The target is a phage regulatory CII family protein from Desulfovibrio desulfuricans. Its binding site is a mostly helical surface rich in leucine, isoleucine and methionine, bordered by polar and charged residues. The starting design is a 65-residue minibinder with two helices.

Target sequence: MQHVIPAETLRGMSLQAAFRLAVALSRHSDPEIAAVMGWSKSVENRVFSNENYYPSLPNLAKFCDAVGNTIVPQHVMANYNAVAEQCDPIDAVKLLSAMGSLFARMGSVAKEGEAALANDGKVDAAEAKRILRRLQDVICECSGMMAGLQARIEAEK

Starting binder: MSRRERRRIKREFKRIIDALIEVLRELLRMLERMNPTSEELRERVEGFREFLDDVIRARRALRRL

The predicted pose of the binder on its target:
């Protein structure tokens, strides 16, 4: 079932509210949804009892099938689009500075990663996890730069 | 660190580096579409391309481990 909910209405509610709206608009009862999801009675009770308990992210598509709508992913997208709409175009000075900072960060992480892979038995698990988190941060920084670049490209037609 | 944990960490590195390569490719495409006019910005974009090649080379080396 398709439900057209205004994006601003979705943005104005919490994730819990969006989840409850998805359930409320479902043609399926709480037990029927729980059966499709394979939830134990304990999990079913937590999900439907006003506690902040949500389906895991890997099960989101299955949840949408169980309730028969895509309101929860629509809520996520409505909040993402609001953030993207507020992204300012990156100017040339900021772009050069951001690229320089990104180069330095990537170079440092690459050297740590190369050394870790080349030295058998010298890298402990905590050190490896730190490098992985730094790589994740580089990816996030690139994503932020891409948002500013996209805004600049659109502004310059 | 156990042999099993070492293998899991290697798998995580492969996944993160693959994601990084895809993000860098997309960023490079956007930089080129912007059609940079300043020589300094062009030099930075070319340096970015060279770095992407280095990351791809490192990814290939990781396969042997």
């Amino acid at each position: 079932m398709q439900h057209v909910i205004p994006a601003e209405t979705l943005r104005g509610m919490s994730l819990q509210a969006a989840f409850r709206l998805a359930v409320a608009l479902s043609r399926h009862s709480d037990p029927e949804i729980a059966a499709v999801m394979g939830w134990s009675k304990s999990v079913e009770n937590r999900v439907f009892s006003n506690e902040n308990y949500y389906p895991s992210l890997p099960n989101l598509a299955k949840f949408c099938d169980a309730v028969g709508n895509t309101i929860v992913p629509q809520h996520v997208m409505a909040n993402y689009n609001a953030v993207a709409e507020q992204c300012d175009p990156i100017d040339a000075v900021k772009l050069l500075s951001a690229m320089g900072s990104l180069f330095a960060r990537m170079g440092s992480v690459a050297k740590e990663g190369e050394a870790a892979l080349a030295n058998d038995g010298k890298v402990d698990a905590a050190e490896a996890k730190r490098i992985l988190r730094r790589l994740q941060d580089v990816i996030c920084e690139c994503s932020g730069m891409m948002a500013g670049l996209q805004a600049r490209i659109e502004a310059e037609k | 660190m156990s042999r099993r944990e070492r293998r899991r960490i290697k798998r995580e590195f492969k996944r993160i580096i693959d994601a990084l390569i895809e993000v860098l490719r997309e960023l490079l495409r956007m930089l080129e579409r912007m059609n940079p006019t300043s020589e300094e910005l062009r030099e930075r974009v070319e340096g970015f391309r060279e770095f992407l090649d280095d990351v791809i080379r490192a990814r290939r080396a990781l396969r042997r481990l």

Every structure and binding effect here comes from computation rather than measurement. Each variant is made from and compared with the baseline, the best design so far, and its substitutions are kept only where stated.

## Position 62

Binder L62, in the second helix, has no steady target contact. Does L to V at position 62 improve binding?

Prediction: No, binding stays about the same. Valine makes no steady contact either, which probably explains the indifference.

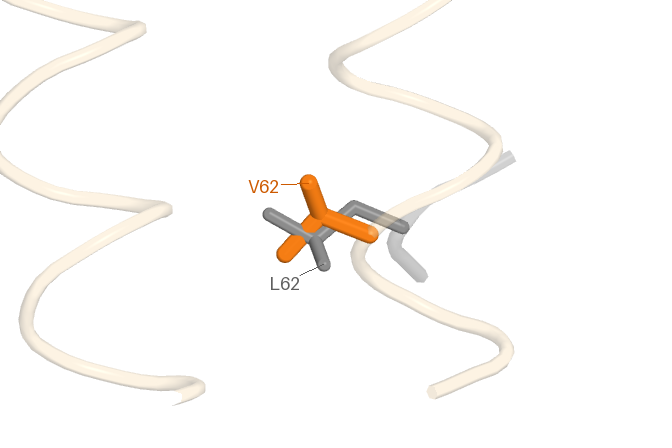
L to V at position 62, with the old side chain gray and the new one orange; target residues, blue in close-ups, are too distant to appear here. In every panel, a dashed line is a polar contact in that particular model; the description keeps to bonds found in a majority of the models.

## Position 26

Binder E26, in the first helix, rests against target M146. If you try E to Q at position 26, what do you anticipate?

Prediction: An improvement, and this variant becomes the baseline. Glutamine meets target T9, while binder R15 gains a salt bridge to target D30. A neutral side chain may suit this spot better than an acid.

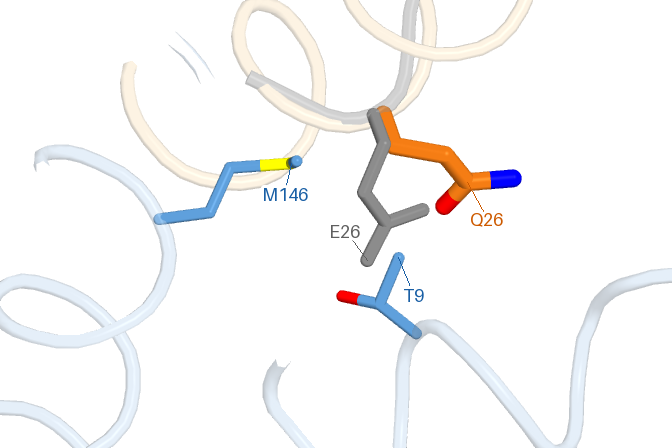
E to Q at position 26, with target T9 and M146.

## Position 20

Binder L20, midway along the first helix, touches target I139. What is the verdict on L to Y at position 20?

Prediction: Strongly detrimental. No reliable bound arrangement emerges, so new contacts are unknown. Tyrosine's ring and hydroxyl may be too bulky or polar for this hydrophobic spot.

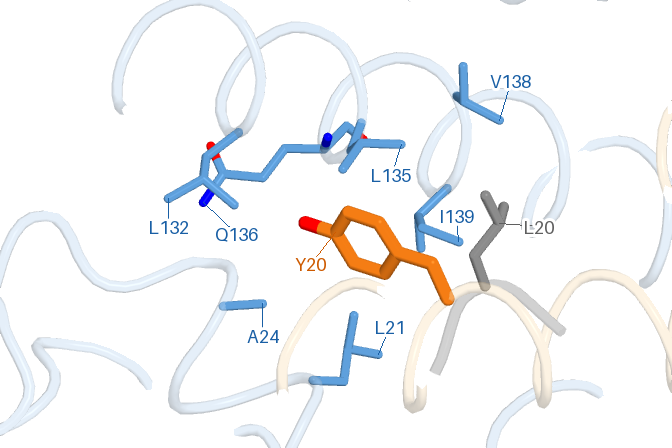
L to Y at position 20, with target L135, V138 and I139.

## Positions 11, 15 and 23

Binder R11 has no steady contact, R15 pairs with target D30 and hydrogen-bonds to target F48, and binder V23 touches target C142 and M146. Do R to K at position 11, R to S at position 15 and V to F at position 23 help?

Prediction: No, binding is far worse, with no dependable pose. A lost salt bridge or crowding by phenylalanine could be responsible, but their effects cannot be separated.

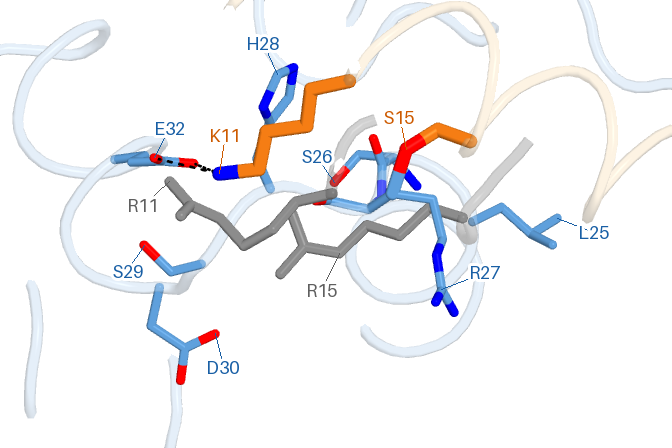
R to S at position 15 and R to K at position 11, with target H28, S29 and D30.

## Position 30

Binder M30, late in the first helix, lies against target M146, L149 and Q150. What do you expect from M to D at position 30?

Prediction: Essentially no change. Aspartate keeps target L149 and hydrogen-bonds to Q150, perhaps offsetting the lost hydrophobic packing.

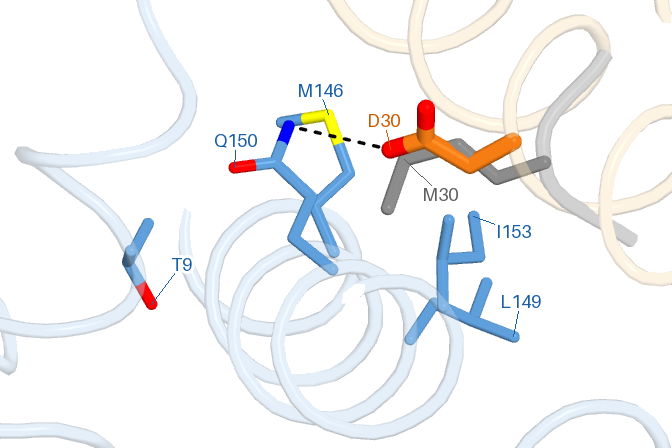
M to D at position 30, with target M146, L149 and Q150.

## Position 9

Binder I9, early in the first helix, touches target A125 and A128. Your verdict on I to F at position 9?

Prediction: Neutral. The ring reaches target A116, L117, A128, I131 and L132, but binder F13 loses its contact with target A128 and I131. The packing may be redistributed more than increased.

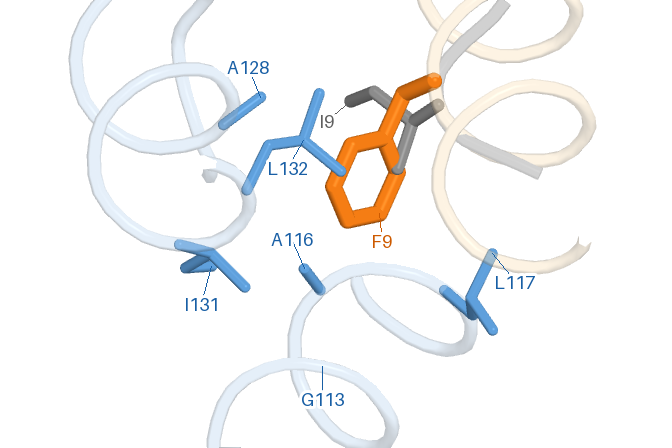
I to F at position 9, with target A116, L117, A128, I131 and L132.

## Position 13

Binder F13, in the first helix, sits against target A128, I131, L132 and L135. Does F to M at position 13 strengthen binding?

Prediction: No, it binds worse. Methionine retains only target I131 and L132, suggesting that a slim, flexible chain covers this patch less well than a ring.

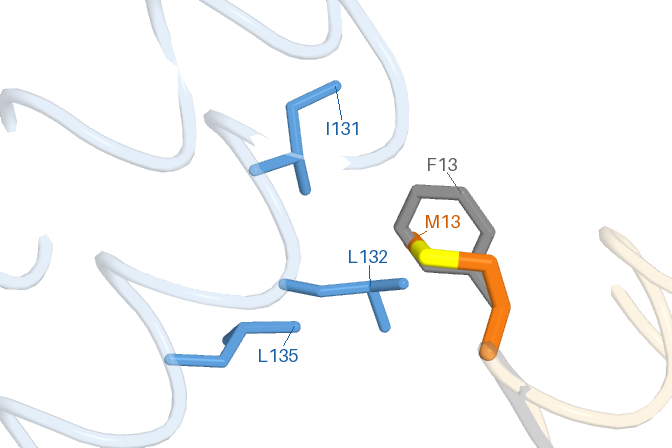
F to M at position 13, with target I131, L132 and L135.

## Positions 9, 12 and 51

Binder I9 touches target A125 and A128, E12 touches target L132 near the like-charged target D30, and second-helix F51 meets target M106. What do you anticipate from I to T at position 9, E to R at position 12 and F to W at position 51?

Prediction: A large decline. The binder cannot be placed confidently, so contacts offer no explanation and no single substitution takes the blame.

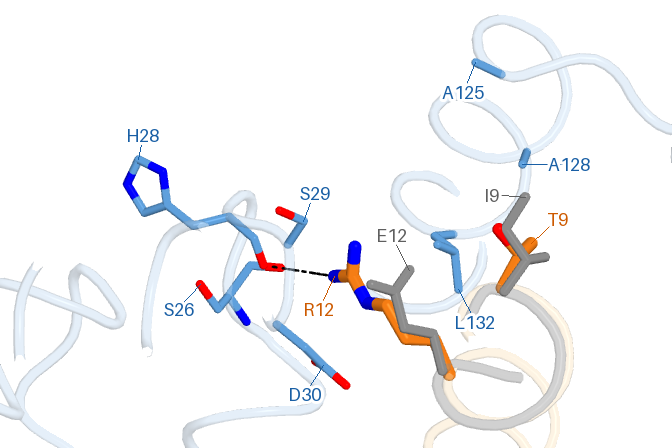
E to R at position 12 and I to T at position 9, with target D30, A125, A128 and L132.

## Position 26 revisited

Binder Q26 rests on target T9. What is the verdict on Q to N at position 26?

Prediction: Detrimental. The shorter amide only grazes target M146, and binder R15 loses its salt bridge to target D30. Either change may contribute, so length alone need not be the cause.

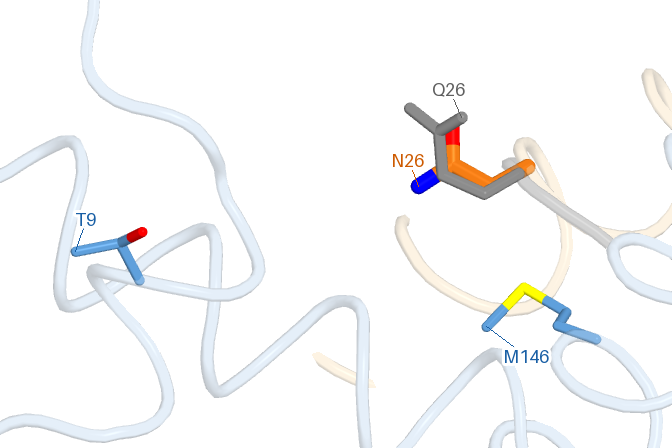
Q to N at position 26, with target T9 and M146.

## Positions 9 and 30

Binder I9 meets target A125 and A128, and M30 meets target M146, L149 and Q150. Does combining I to F at position 9 with M to D at position 30 help?

Prediction: Yes, binding goes up, and both substitutions enter the baseline. Binder F9 spreads across target A116, L117, A128, I131 and L132, binder D30 hydrogen-bonds to target Q150, and binder K10 gains target L117. Each substitution is neutral alone, so small benefits may be adding up.

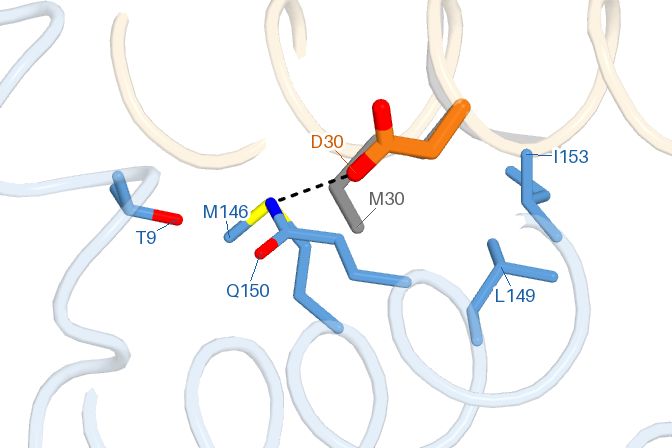
M to D at position 30, with target L149, Q150 and I153.

## Position 23

Binder V23, in the first helix, lightly brushes target I139, C142 and M146. If you try V to I at position 23, what follows?

Prediction: A decline. Isoleucine sits more fully against target C142 and M146, and binder I16 gains target Q136. These contacts do not explain the loss.

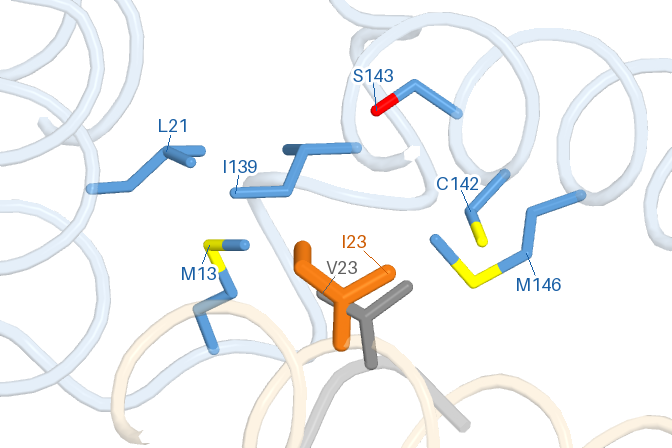
V to I at position 23, with target I139, C142 and M146.

## Positions 13, 26 and 30

Binder F13 touches target G113, L117, L132 and L135, Q26 touches target T9 and M146, and binder D30 hydrogen-bonds to target Q150. Your verdict on F to L at position 13, Q to E at position 26 and D to L at position 30?

Prediction: Neutral. Binder L13 keeps only target L132, and E26 only target M146, while L30 covers target M146, L149, Q150 and I153. Added packing there may balance losses elsewhere.

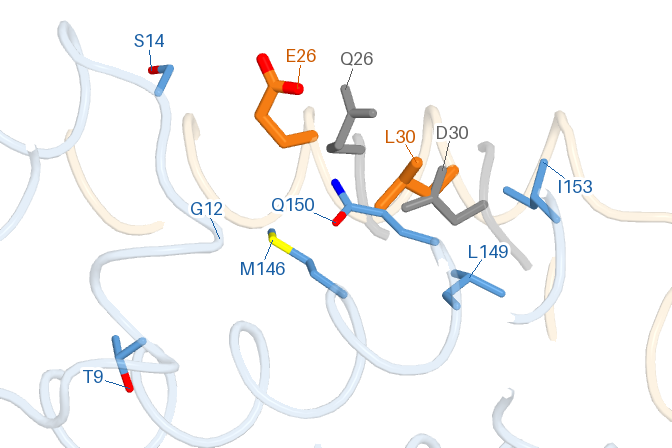
D to L at position 30 and Q to E at position 26, with target T9, M146, L149 and Q150.

## Positions 19, 27 and 45

Binder A19 grazes target L21, A24 and I139, L27 lies against target M145 and M146, and second-helix V45 brushes target M99. Do A to G at position 19, L to F at position 27 and V to A at position 45 improve binding?

Prediction: No, it binds far worse, without a trustworthy pose. Glycine might loosen the helix, phenylalanine might crowd the interface, or alanine might leave a gap.

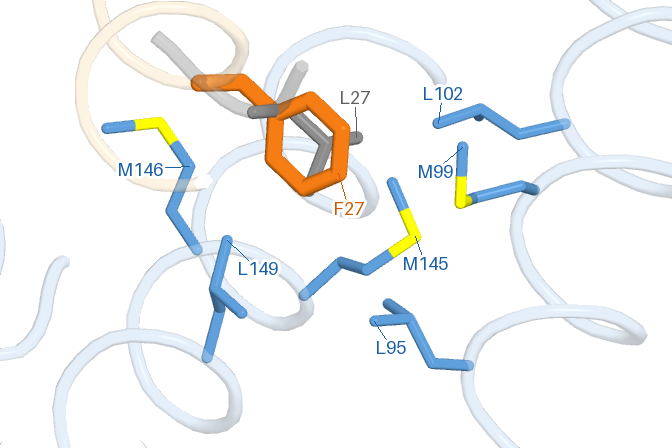
L to F at position 27, with target M99, M145 and M146.

## Positions 16 and 44

Binder I16 touches target A24, L132 and L135. Binder R44, in the second helix, lies along target L96, M99 and F103 and hydrogen-bonds to the L96 backbone. What do you expect from I to M at position 16 with R to F at position 44?

Prediction: A large decline. Methionine trades target A24 for Q136 and I139, while phenylalanine loses target F103 and the hydrogen bond. That missing bond is a plausible cause, though neither substitution is tested alone.

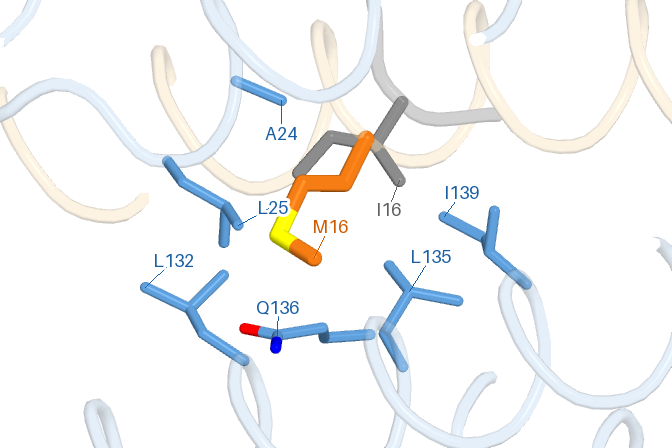
I to M at position 16, with target A24, L132, L135, Q136 and I139.

## Positions 10, 27 and 44

Binder K10 touches target L117, L27 touches target M145 and M146, and R44 bonds to the backbone of target L96. What is the verdict on K to H at position 10, L to V at position 27 and R to Y at position 44?

Prediction: Strongly detrimental. No convincing complex forms. Positions 27 and 44 again feature in a steep drop, which suggests sensitivity without proving it.

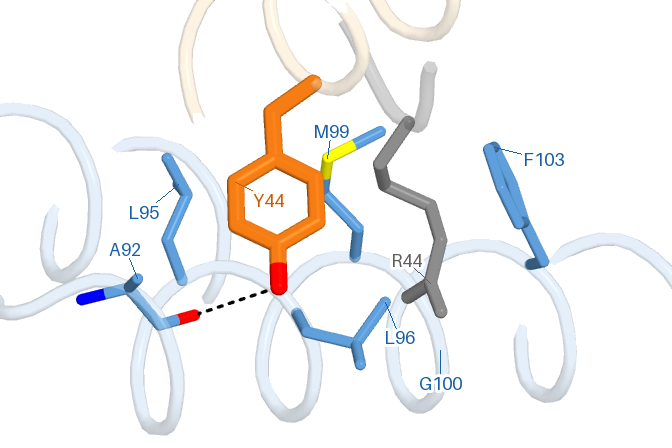
R to Y at position 44, with target L96, M99 and F103.

## Positions 12, 23 and 26

Binder E12 touches target S29 and L132 near the acidic target D30. Binder V23 skims target I139, C142 and M146, and Q26 meets target T9 and M146. Do E to R at position 12, V to I at position 23 and Q to A at position 26 help?

Prediction: Yes, binding goes up, and all three join the baseline. Arginine keeps target L132 and hydrogen-bonds to the backbone of target S26. Isoleucine rests against target C142 and M146, while alanine only brushes target T9 and M146. Relief of charge repulsion may contribute, but no variant isolates it. Context seems to matter, since I23 alone and R12 in another combination both fare worse.

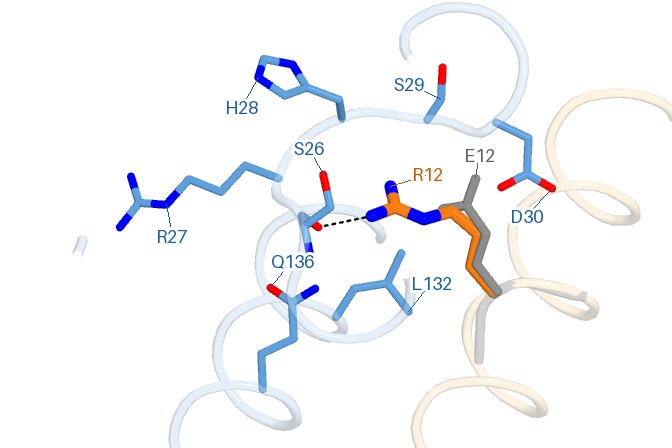
E to R at position 12, with target S26, D30 and L132.

## Positions 19, 29 and 33

In the binder's first helix, A19 grazes target L21, A24 and I139, R29 has no steady contact, and R33 forms a salt bridge with target E8. What do you anticipate from A to V at position 19 with R to E at positions 29 and 33?

Prediction: A large decline. Valine presses against target R20, L21 and I139, while binder E33 keeps a contact with target I153 but loses the salt bridge. Crowding, charge reversal or both may be responsible.

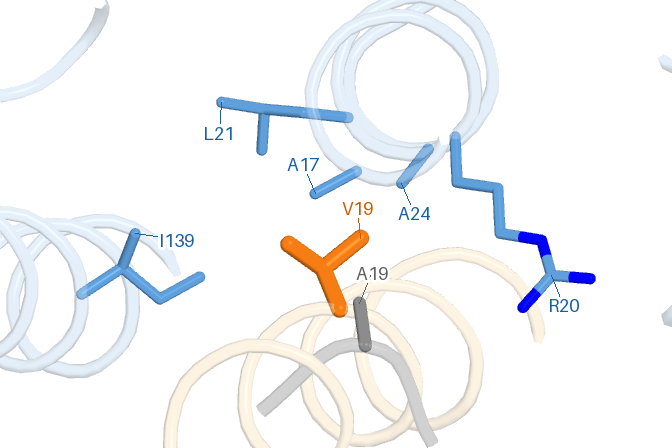
A to V at position 19, with target R20, L21 and I139.

## Positions 19, 26 and 34

Binder A19 lightly touches target L21, A24 and I139, A26 brushes target T9 and M146, and loop residue M34 meets target L95, L149 and I153. Your verdict on A to V at position 19, A to E at position 26 and M to I at position 34?

Prediction: Detrimental. Valine again meets target R20, L21 and I139, glutamate hydrogen-bonds to target S14, and isoleucine trades target L95 for R152. Both variants containing V19 decline, hinting at limited room, though the other substitutions could be the cause.

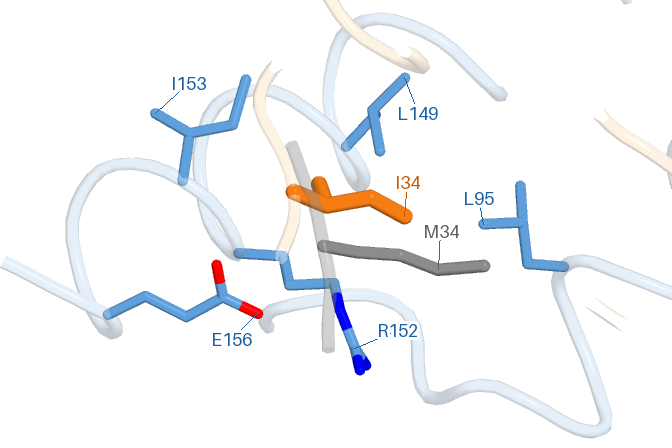
M to I at position 34, with target L95, L149, R152 and I153.

## The resulting design

The best design carries I to F at position 9, E to R at position 12, V to I at position 23, E to A at position 26 (by way of Q) and M to D at position 30. It is predicted to bind far better than the start, with a confidently modelled interface.

Final binder: MSRRERRRFKRRFKRIIDALIEILRALLRDLERMNPTSEELRERVEGFREFLDDVIRARRALRRL

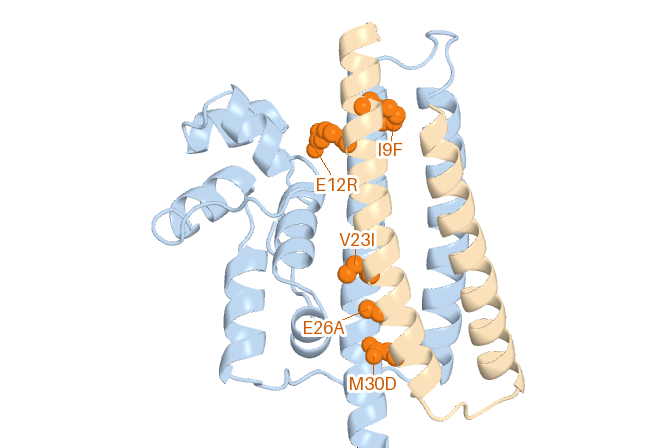
The whole final complex, with the target pale blue, the binder pale orange and side chains that differ from the start as orange spheres.

The predictions favor a long hydrophobic binder face. Aromatic F9 and F13 cover the patch around target L117, I131 and L132, and aliphatic I16, L20, I23 and L27 follow the target helix from L132 to M146. Binder L31, M34, L41, F48 and F51 cover target L95 through M106, where binder R44 adds a hydrogen bond to the target backbone.

At the edges, the predictions favor complementary polar groups: binder arginines at 11, 12 and 15 near target S26 and D30, and R33 opposite target E8. Binder position 26 leans toward glutamine or, in combination, alanine, but not asparagine. Position 30 accepts a hydrophobic chain or an aspartate that bonds to target Q150.

The predictions argue against tyrosine at binder position 20 and methionine at 13. With less certainty, because the substitutions come in groups, they also discourage aromatic rings at 23, 27 and 44, replacing A19, and removing the charge pairs at 15 and 33.